Q: The target is an acyl carrier protein from Micromonosporaceae, and the binder is an 85-residue minibinder.

Target sequence: MAGTDRAAETANVQGCLARAVAGVLGLPGADEVDIETSFADLGLDSVGGIEVAKRVAGELGMRVPPVLLFDFPTIRELSQHLVSIRRHGAVGAATE

Starting binder, the first baseline: SKNVLEEFKKEYGDDAEDMYELLRILYEALKESKEEKIGRYSMPIKWRGKTINPRNFFDKDGKPSPELKETKEELEKFFKEVEAQ

Predicted starting complex, target first:
């Protein structure tokens, strides 16, 4: 697996997370969302975090338990974890 | 009791199962009262008309705060009531 493929996949997941956060918070666009700022400092609460998880799961076609936003509290950390799950669990059926 | 679950479902609607799981995981983490396990749970939790802020669970010396104790006790009571029907 080329490093460019992982970097591209990570950027795609980060974009998905940023769009979801912006949508839940009512921000003008995903470019308003700092990937290093915690979900709490971005202004999410638990209900908003659940909604972000649901949106990301739907867009990526994978399960995103909402607790992951607590264990990986920034877009950078969570995206790295989600990419890791997809790469290590990508055997057999589709992720939906 | 049945009223506790009904109120919970009314509060969260379609998010009820996810919120229930989140509260259960929080409760398990609170039982250990260790900052390293709880410190990642920084998002405010809206529950029963109030906001629980995990950032308040430990003081500057890393000791459990009164808010941590109160939250743990409320969650314990909630889960016991749910189990009792």
């Amino acid at each position: 697996m080329a490093g460019t493929d992982r970097a591209a996949e990570t950027a795609n997941v980060q974009g998905c997370l940023a769009r979801a956060v912006a949508g839940v918070l009512g921000l003008p666009g995903a470019d308003e969302v700092d990937i290093e700022t915690s979900f709490a400092d971005l202004g999410l609460d638990s209900v908003g975090g659940i909604e972000v998880a649901k949106r990301v799961a739907g867009e990526l076609g994978m399960r995103v338990p909402p607790v992951l936003l607590f264990d990986f509290p920034t877009i950078r950390e969570l995206s790295q974890h989600l990419v890791s799950i997809r790469r290590h669990g990508a055997v057999g059926a589709a992720t939906e | 009791s049945k009223n506790v679950l009904e109120e919970f479902k009314k509060e969260y609607g379609d998010d009820a199962e996810d919120m229930y799981e989140l509260l259960r995981i929080l409760y398990e983490a609170l039982k250990e009262s260790k900052e390293e396990k709880i410190g990642r749970y920084s998002m405010p939790i809206k529950w029963r008309g109030k906001t629980i802020n995990p950032r308040n669970f430990f003081d500057k010396d890393g000791k459990p705060s009164p808010e941590l104790k109160e939250t743990k006790e409320e969650l314990e009571k909630f889960f016991k009531e749910v189990e009792a029907q």

All structures and binding effects discussed here are computational predictions; no experimental measurements were used.

Round one is M43Y, in a binder loop. What does the replacement do?

A: It is predicted to diminish binding, so Met43 stays. In the baseline, Met43 lies against the target's Phe39, Ala40, Leu44, Asp45, Leu69 and Phe70. Tyr43 keeps Ala40, Asp45 and Phe70 and adds Ser46, but loses Phe39, Leu44 and Leu69. A likely reason is that the bulky, rigid ring suits this greasy site less well than methionine's slim, flexible chain.

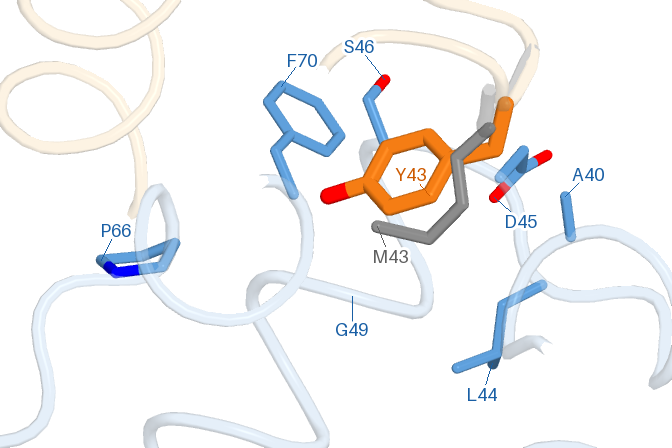
M43Y in close-up, with the old side chain in gray, the new one in orange and target residues including Ala40, Leu44, Asp45 and Phe70 in blue. Here and below, any dashes link polar atoms that lie close in one sampled model; the text follows the consensus of the predictions, so the two can differ.

Q: The next round pairs S42P with M43V, neighbors in the same loop. How does the pair fare?

A: The double replacement is expected to be a weaker binder, and the baseline is unchanged. Ser42 only grazes the target's Ala40, whereas Pro42 forms a backbone-to-backbone hydrogen bond with Ala40 and touches Leu69, Phe70 and Pro73. Val43 keeps Phe39, Leu44 and Asp45 but gives up Ala40, Leu69 and Phe70. Perhaps the shorter valine costs more than the proline brings, though the two changes cannot be separated here.

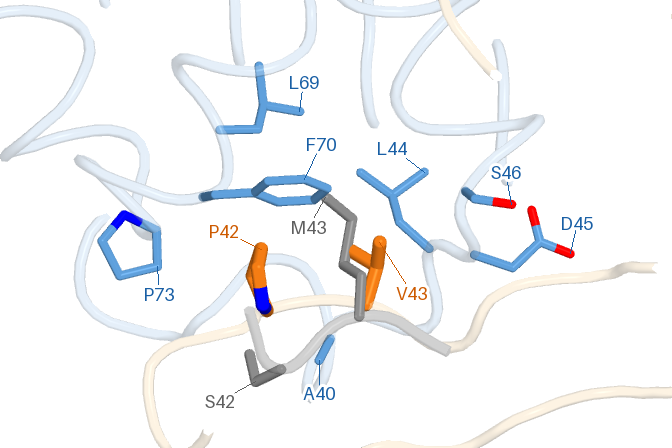
S42P and M43V beside target residues Ala40, Leu44, Asp45, Ser46, Leu69, Phe70 and Pro73.

Q: Round three combines P44L with R55Y, both in loops. What is the prediction?

A: The pair is predicted to be deleterious, and neither change is kept. Leu44 retains what Pro44 has: contact with the target's Asp45 and a backbone-to-backbone hydrogen bond with Ser46. At position 55, arginine's salt bridge with the target's Asp41 disappears, and Tyr55 finds no lasting contact in its place. Met43 also loses Ala40. The missing charge pair may contribute, but the pairing leaves each replacement's share unknown.

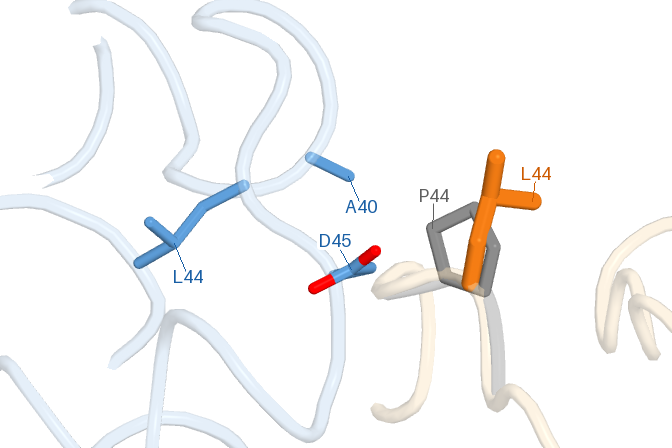
P44L near target residues Ala40, Leu44 and Asp45.

Q: Next is R40K, on the binder's third helix. Does it matter?

A: It is predicted to be neutral, and the baseline keeps Arg40. That arginine only brushes the target's Phe70, Asp71 and Pro73, and Lys40 has no steady contact at all. Both side chains are positively charged, and there is little contact to lose, which probably explains the flat result.

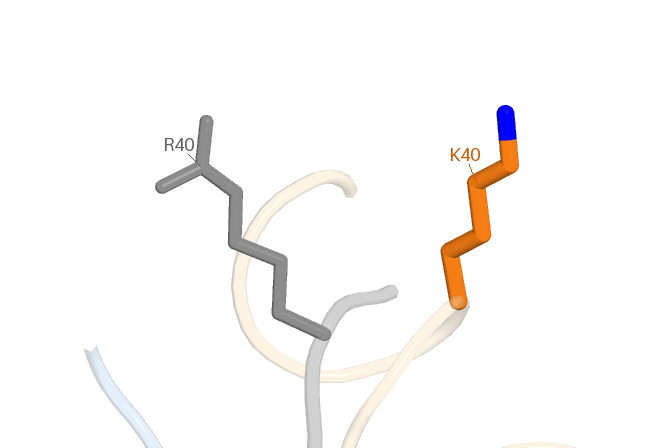
R40K, with the old binder laid onto the new pose and no target residue close enough to be drawn.

Q: Now M19E, on the second helix, goes in together with R40N. What follows?

A: Together they are expected to make a weaker binder, so the baseline stands. Met19 sits against the target's Ser46 and Ile50. Glu19 still touches Ile50 and gains a hydrogen bond to Ser46, while the binder's Leu22 picks up Ile50. Asn40 has only slight contact with Phe70. A charged side chain is probably a poor partner for greasy Ile50, although the paired change at 40 clouds the comparison.

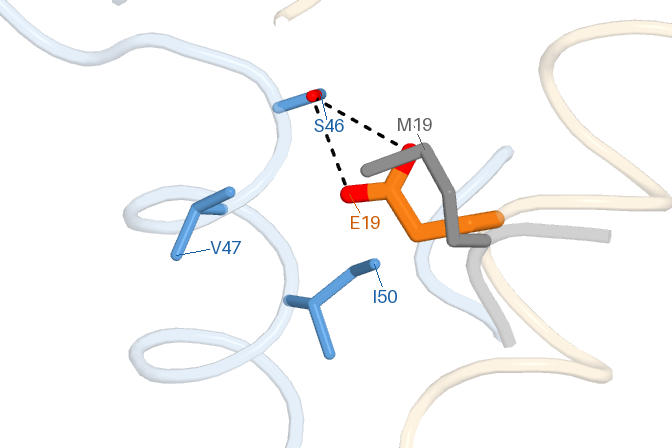
M19E beside target residues Ser46, Val47 and Ile50.

Q: The following round returns to the loop with M43K alone. What happens?

A: This replacement is predicted to diminish binding greatly, and Met43 remains in the baseline. Methionine's broad contact with Phe39, Ala40, Leu44, Asp45, Leu69 and Phe70 has no reliable counterpart, because the model does not settle on a trustworthy placement for the lysine version. The likely problem is a positive charge in mostly greasy surroundings, with nearby Asp45 apparently not enough to compensate.

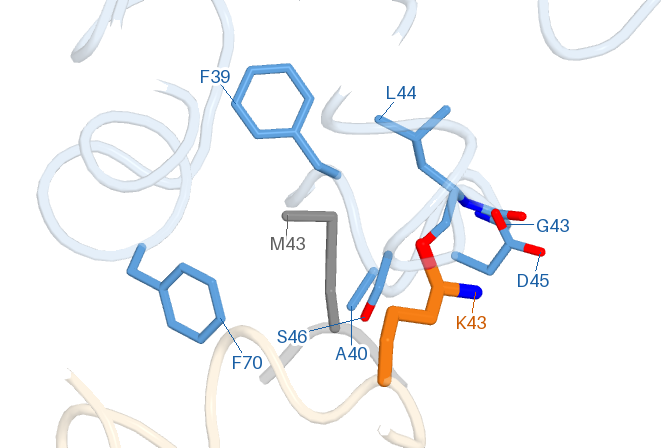
M43K among target residues Phe39, Ala40, Gly43, Leu44, Asp45, Ser46 and Phe70.

Q: Round seven joins M19I to R40F. How does this version compare?

A: It is predicted to be a weaker binder than the baseline, which carries on unaltered. Ile19 keeps the target's Ile50 but drops Ser46, and Phe40 makes no steady contact. Elsewhere, Lys46 loses its touch and salt bridge with Asp45, while Pro44 gains a backbone hydrogen bond to Ser46. Losing the opposite-charge pair could account for some of the decline, but not for which replacement causes it.

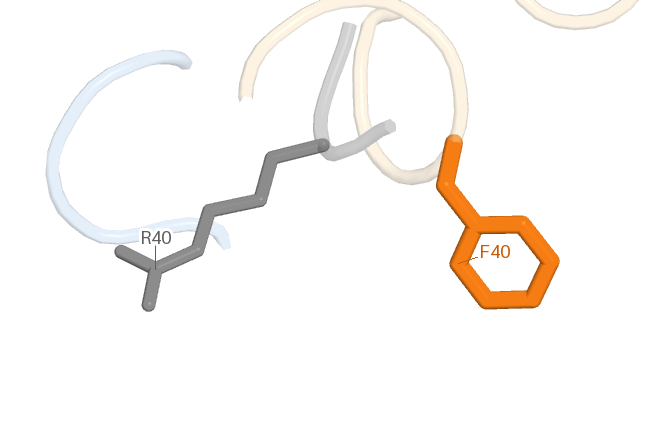
R40F, with the old binder laid onto the new pose and no target residue close enough to be drawn.

Q: Y12F is next, on the binder's first helix. What does removing that hydroxyl do?

A: The replacement is predicted to boost binding, and Phe12 enters the baseline. The contacts do not explain why: neither Tyr12 nor Phe12 has a steady partner on the target in these models. The only certain chemical difference is that phenylalanine is less polar.

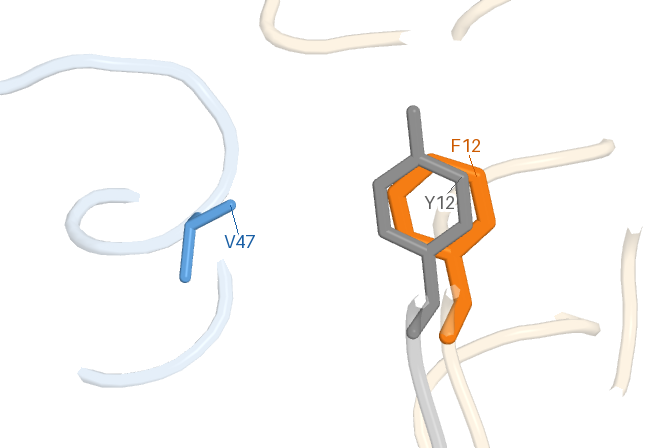
Y12F, with the target's Val47 nearby.

Q: With Phe12 in place, the next replacement is P44Y. What is its effect?

A: P44Y is expected to be a much weaker binder, so Pro44 stays. Yet the listed contacts are identical: both residues touch the target's Asp45 and share a backbone-to-backbone hydrogen bond with Ser46. The size of the drop is therefore not visible in the interface. One possibility is that the loop prefers proline's rigid ring for its own shape.

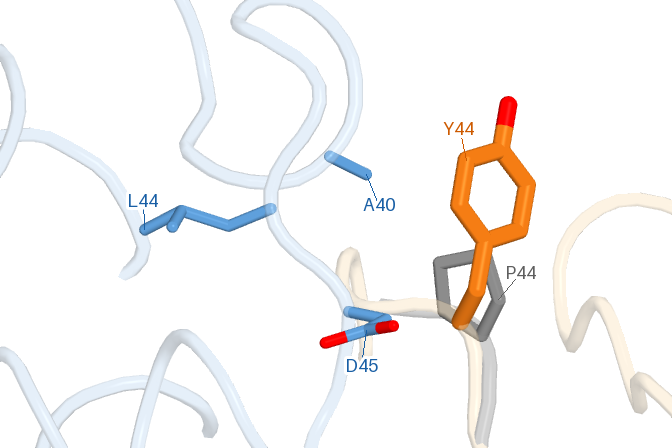
P44Y near target residues Ala40, Leu44 and Asp45.

Q: Round ten changes both loop neighbors, M43N and P44F. What do the predictions say?

A: They foresee a strongly deleterious effect, and the baseline is kept. Asn43 touches only Phe70 from the wide set Met43 reaches. Phe44 holds Asp45 and the backbone pairing with Ser46, even adding a further backbone hydrogen bond there. Around them, Ile45 loses Ser46, Lys46 loses its touch on Asp45 and its backbone hydrogen bond to Ser46, and the binder's Asp15 lies near the target's like-charged Glu51. Small, polar asparagine probably fills the greasy site poorly, but the pair must share the blame.

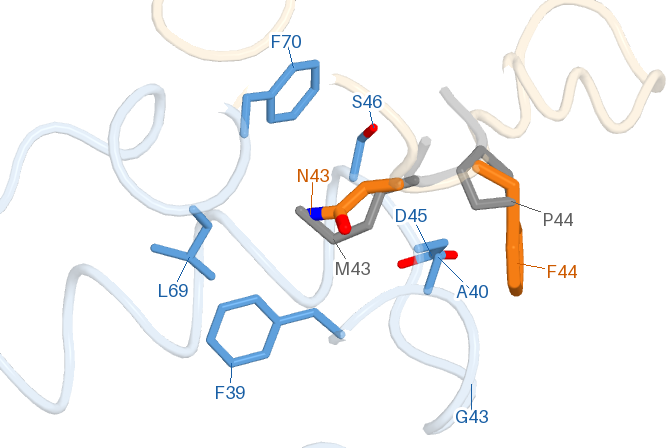
M43N and P44F among target residues Phe39, Ala40, Gly43, Asp45, Ser46, Leu69 and Phe70.

Q: R55H now tests that loop position by itself. Does the baseline change?

A: No, R55H is predicted to be about neutral. Arginine's salt bridge with the target's Asp41 goes, and His55 merely skims Ala40. Other contacts shift both ways: Phe12 reaches Val47 and Met43 gains a backbone hydrogen bond to Ser46, while Ile45 and Lys46 lose contacts with Ser46 and Asp45. The gains may offset the losses, and the Asp41 salt bridge looks dispensable in this setting.

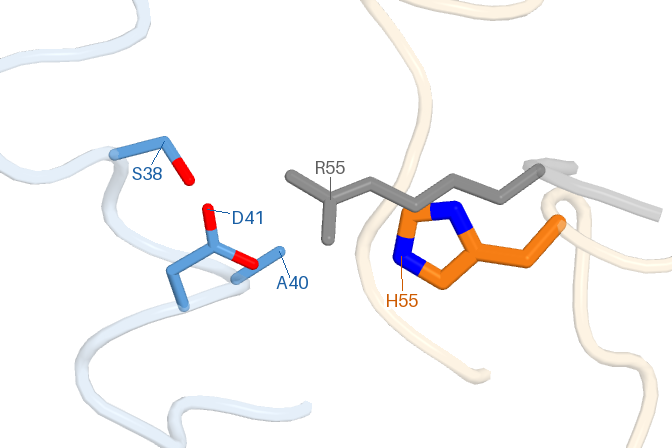
R55H beside target residues Ser38, Ala40 and Asp41.

Q: R40K comes up again, this time with Phe12 present. Is the answer different?

A: Binding is again predicted to be essentially unchanged, and Arg40 stays. In this baseline, arginine's side chain makes a hydrogen bond to the backbone of the target's Asp71, and Lys40 has no steady contact. Losing that bond seems to cost little, so position 40 probably contributes little to the interface.

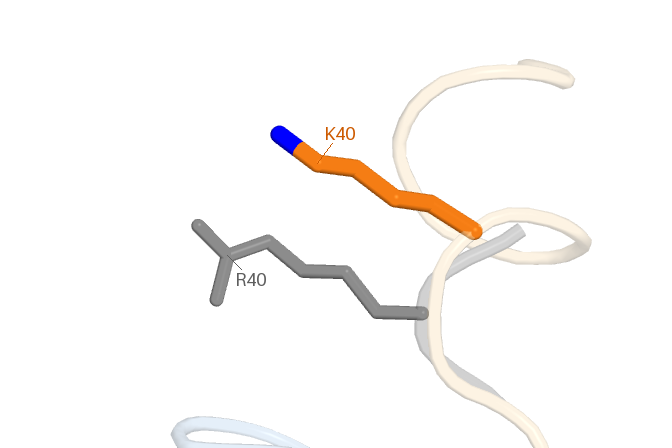
R40K on the Phe12 baseline, with the old binder laid onto the new pose and no target residue close enough to be drawn.

Q: What about K46Y, on the binder's first strand?

A: It is predicted to be a weaker binder, leaving Lys46 in the baseline. Lysine touches the target's Asp45 and Val47, forms a salt bridge with Asp45, and makes a backbone hydrogen bond to Ser46. Tyr46 retains only the contact with Asp45. The simplest inference is that a neutral ring cannot replace a positive charge facing an acid.

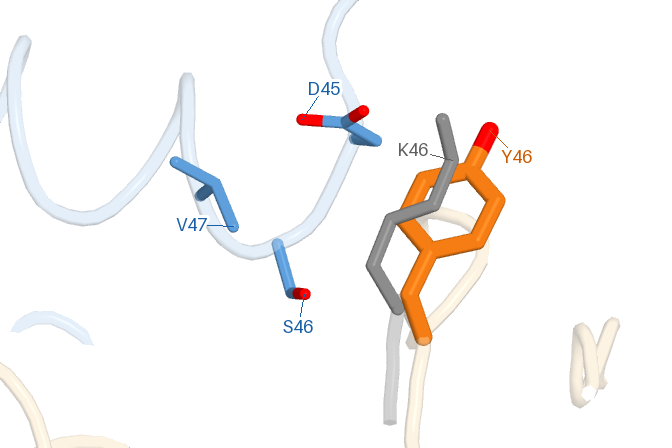
K46Y beside target residues Asp45, Ser46 and Val47.

Q: The next replacement is D15W, on the second helix. How does it do?

A: D15W is predicted to be deleterious, and Asp15 is retained. Aspartate rests against the target's Ile50 and forms a salt bridge with Lys54. Trp15 still touches both residues, but only by contact, without the charge pairing. Extra bulk apparently does not make up for the lost polar interaction.

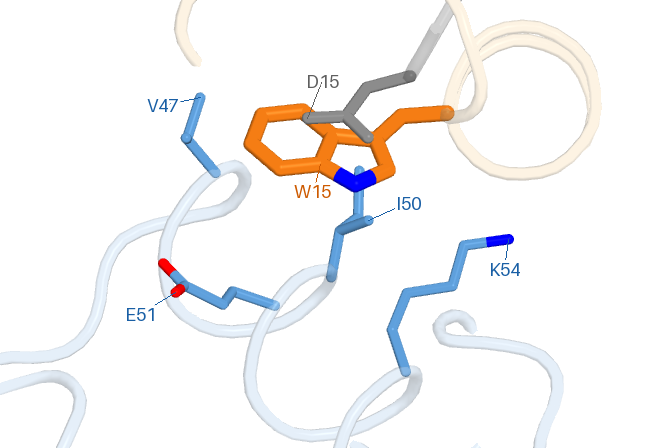
D15W beside target residues Val47, Ile50, Glu51 and Lys54.

Q: Round fifteen puts D15N together with S42W. What becomes of the baseline?

A: The pair is expected to be a stronger binder, so Asn15 and Trp42 join Phe12 in the baseline. Asn15 keeps Ile50 and swaps the salt bridge for hydrogen bonds to the target's Glu51 and Lys54. Trp42 settles against Phe70, where Ser42 only grazed it and Ala40. Phe12 and Met19 now touch Val47, and Asp14 adds a backbone hydrogen bond to Lys54, while Pro44, Ile45 and Lys46 each lose a contact. Neutral asparagine beside Glu51 and an aromatic ring on Phe70 both make chemical sense, but neither can claim the gain alone.

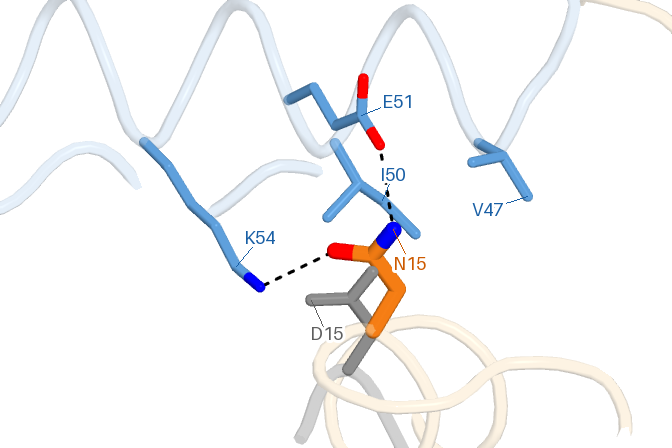
D15N beside target residues Val47, Ile50, Glu51 and Lys54.

Q: On that new baseline, M43A is combined with K46V. What is the outcome?

A: The combination is predicted to diminish binding, and both original residues stay. Met43 touches Phe39, Ala40, Leu44, Asp45, Gly49, Leu69 and Phe70; Ala43 keeps only Asp45, along with the backbone hydrogen bond to Ser46. Val46 has no steady contact, so the salt bridge with Asp45 is gone. Lost greasy surface and lost charge pairing are both plausible causes, in unknown proportion.

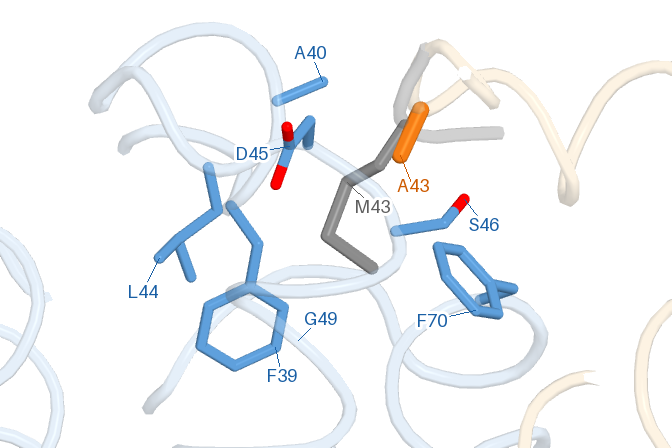
M43A among target residues Phe39, Ala40, Leu44, Asp45, Ser46, Gly49 and Phe70.

Q: And M19L with Y41F, on the second and third helices?

A: This pair is predicted to be neutral, so the baseline is not updated. Leu19 keeps Ile50 but loses Ser46 and Val47. Phe41 trades a faint touch on Phe70 for contact with the target's Ser38 and Pro73. Those changes may balance, and both replacements keep a greasy side chain.

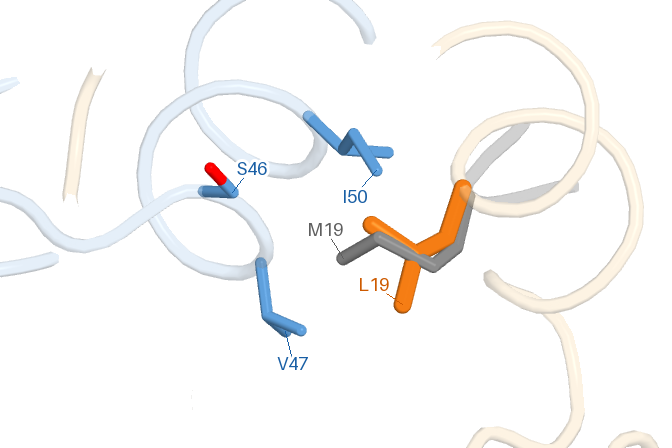
M19L beside target residues Ser46, Val47 and Ile50.

Q: Which design is the overall best, and what does this target want from a binder?

A: The best is the baseline carrying Y12F, D15N and S42W, predicted to be a far stronger binder than the starting design.

Final binder: SKNVLEEFKKEFGDNAEDMYELLRILYEALKESKEEKIGRYWMPIKWRGKTINPRNFFDKDGKPSPELKETKEELEKFFKEVEAQ

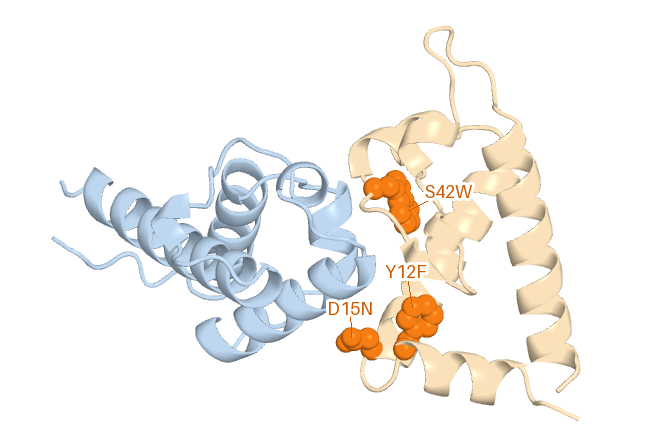
The whole final complex, with the target in pale blue, the binder in pale orange and the side chains that differ from the start as orange spheres.

The predictions favor a long, flexible, greasy side chain at position 43, reaching Phe39, Leu44, Leu69 and Phe70. Tyrosine and lysine each fall short there alone, and valine, asparagine and alanine do so in pairs. Position 44 favors proline: tyrosine alone is strongly unfavorable, and leucine and phenylalanine appear only in losing pairs, for reasons the contacts do not show.

Position 46 wants a positive charge facing Asp45. Position 15 favors a compact polar residue near Ile50, Glu51 and Lys54, with tryptophan best avoided; asparagine looks promising, but it is tested only alongside Trp42, whose contact with Phe70 is equally unproven by itself. Phenylalanine at 12 is favored, though its benefit is unexplained.

Position 19 seems to suit a greasy residue against Ile50. Leucine is tolerated in its pair, while glutamate and isoleucine occur in weaker pairs. Asp18, Leu22 and Ile25 also line the interface, touching Ile50, Pro66, Val67 and Phe70 between them, but they are never varied. Positions 40 and 55 look more forgiving, since lysine and histidine respectively are neutral there.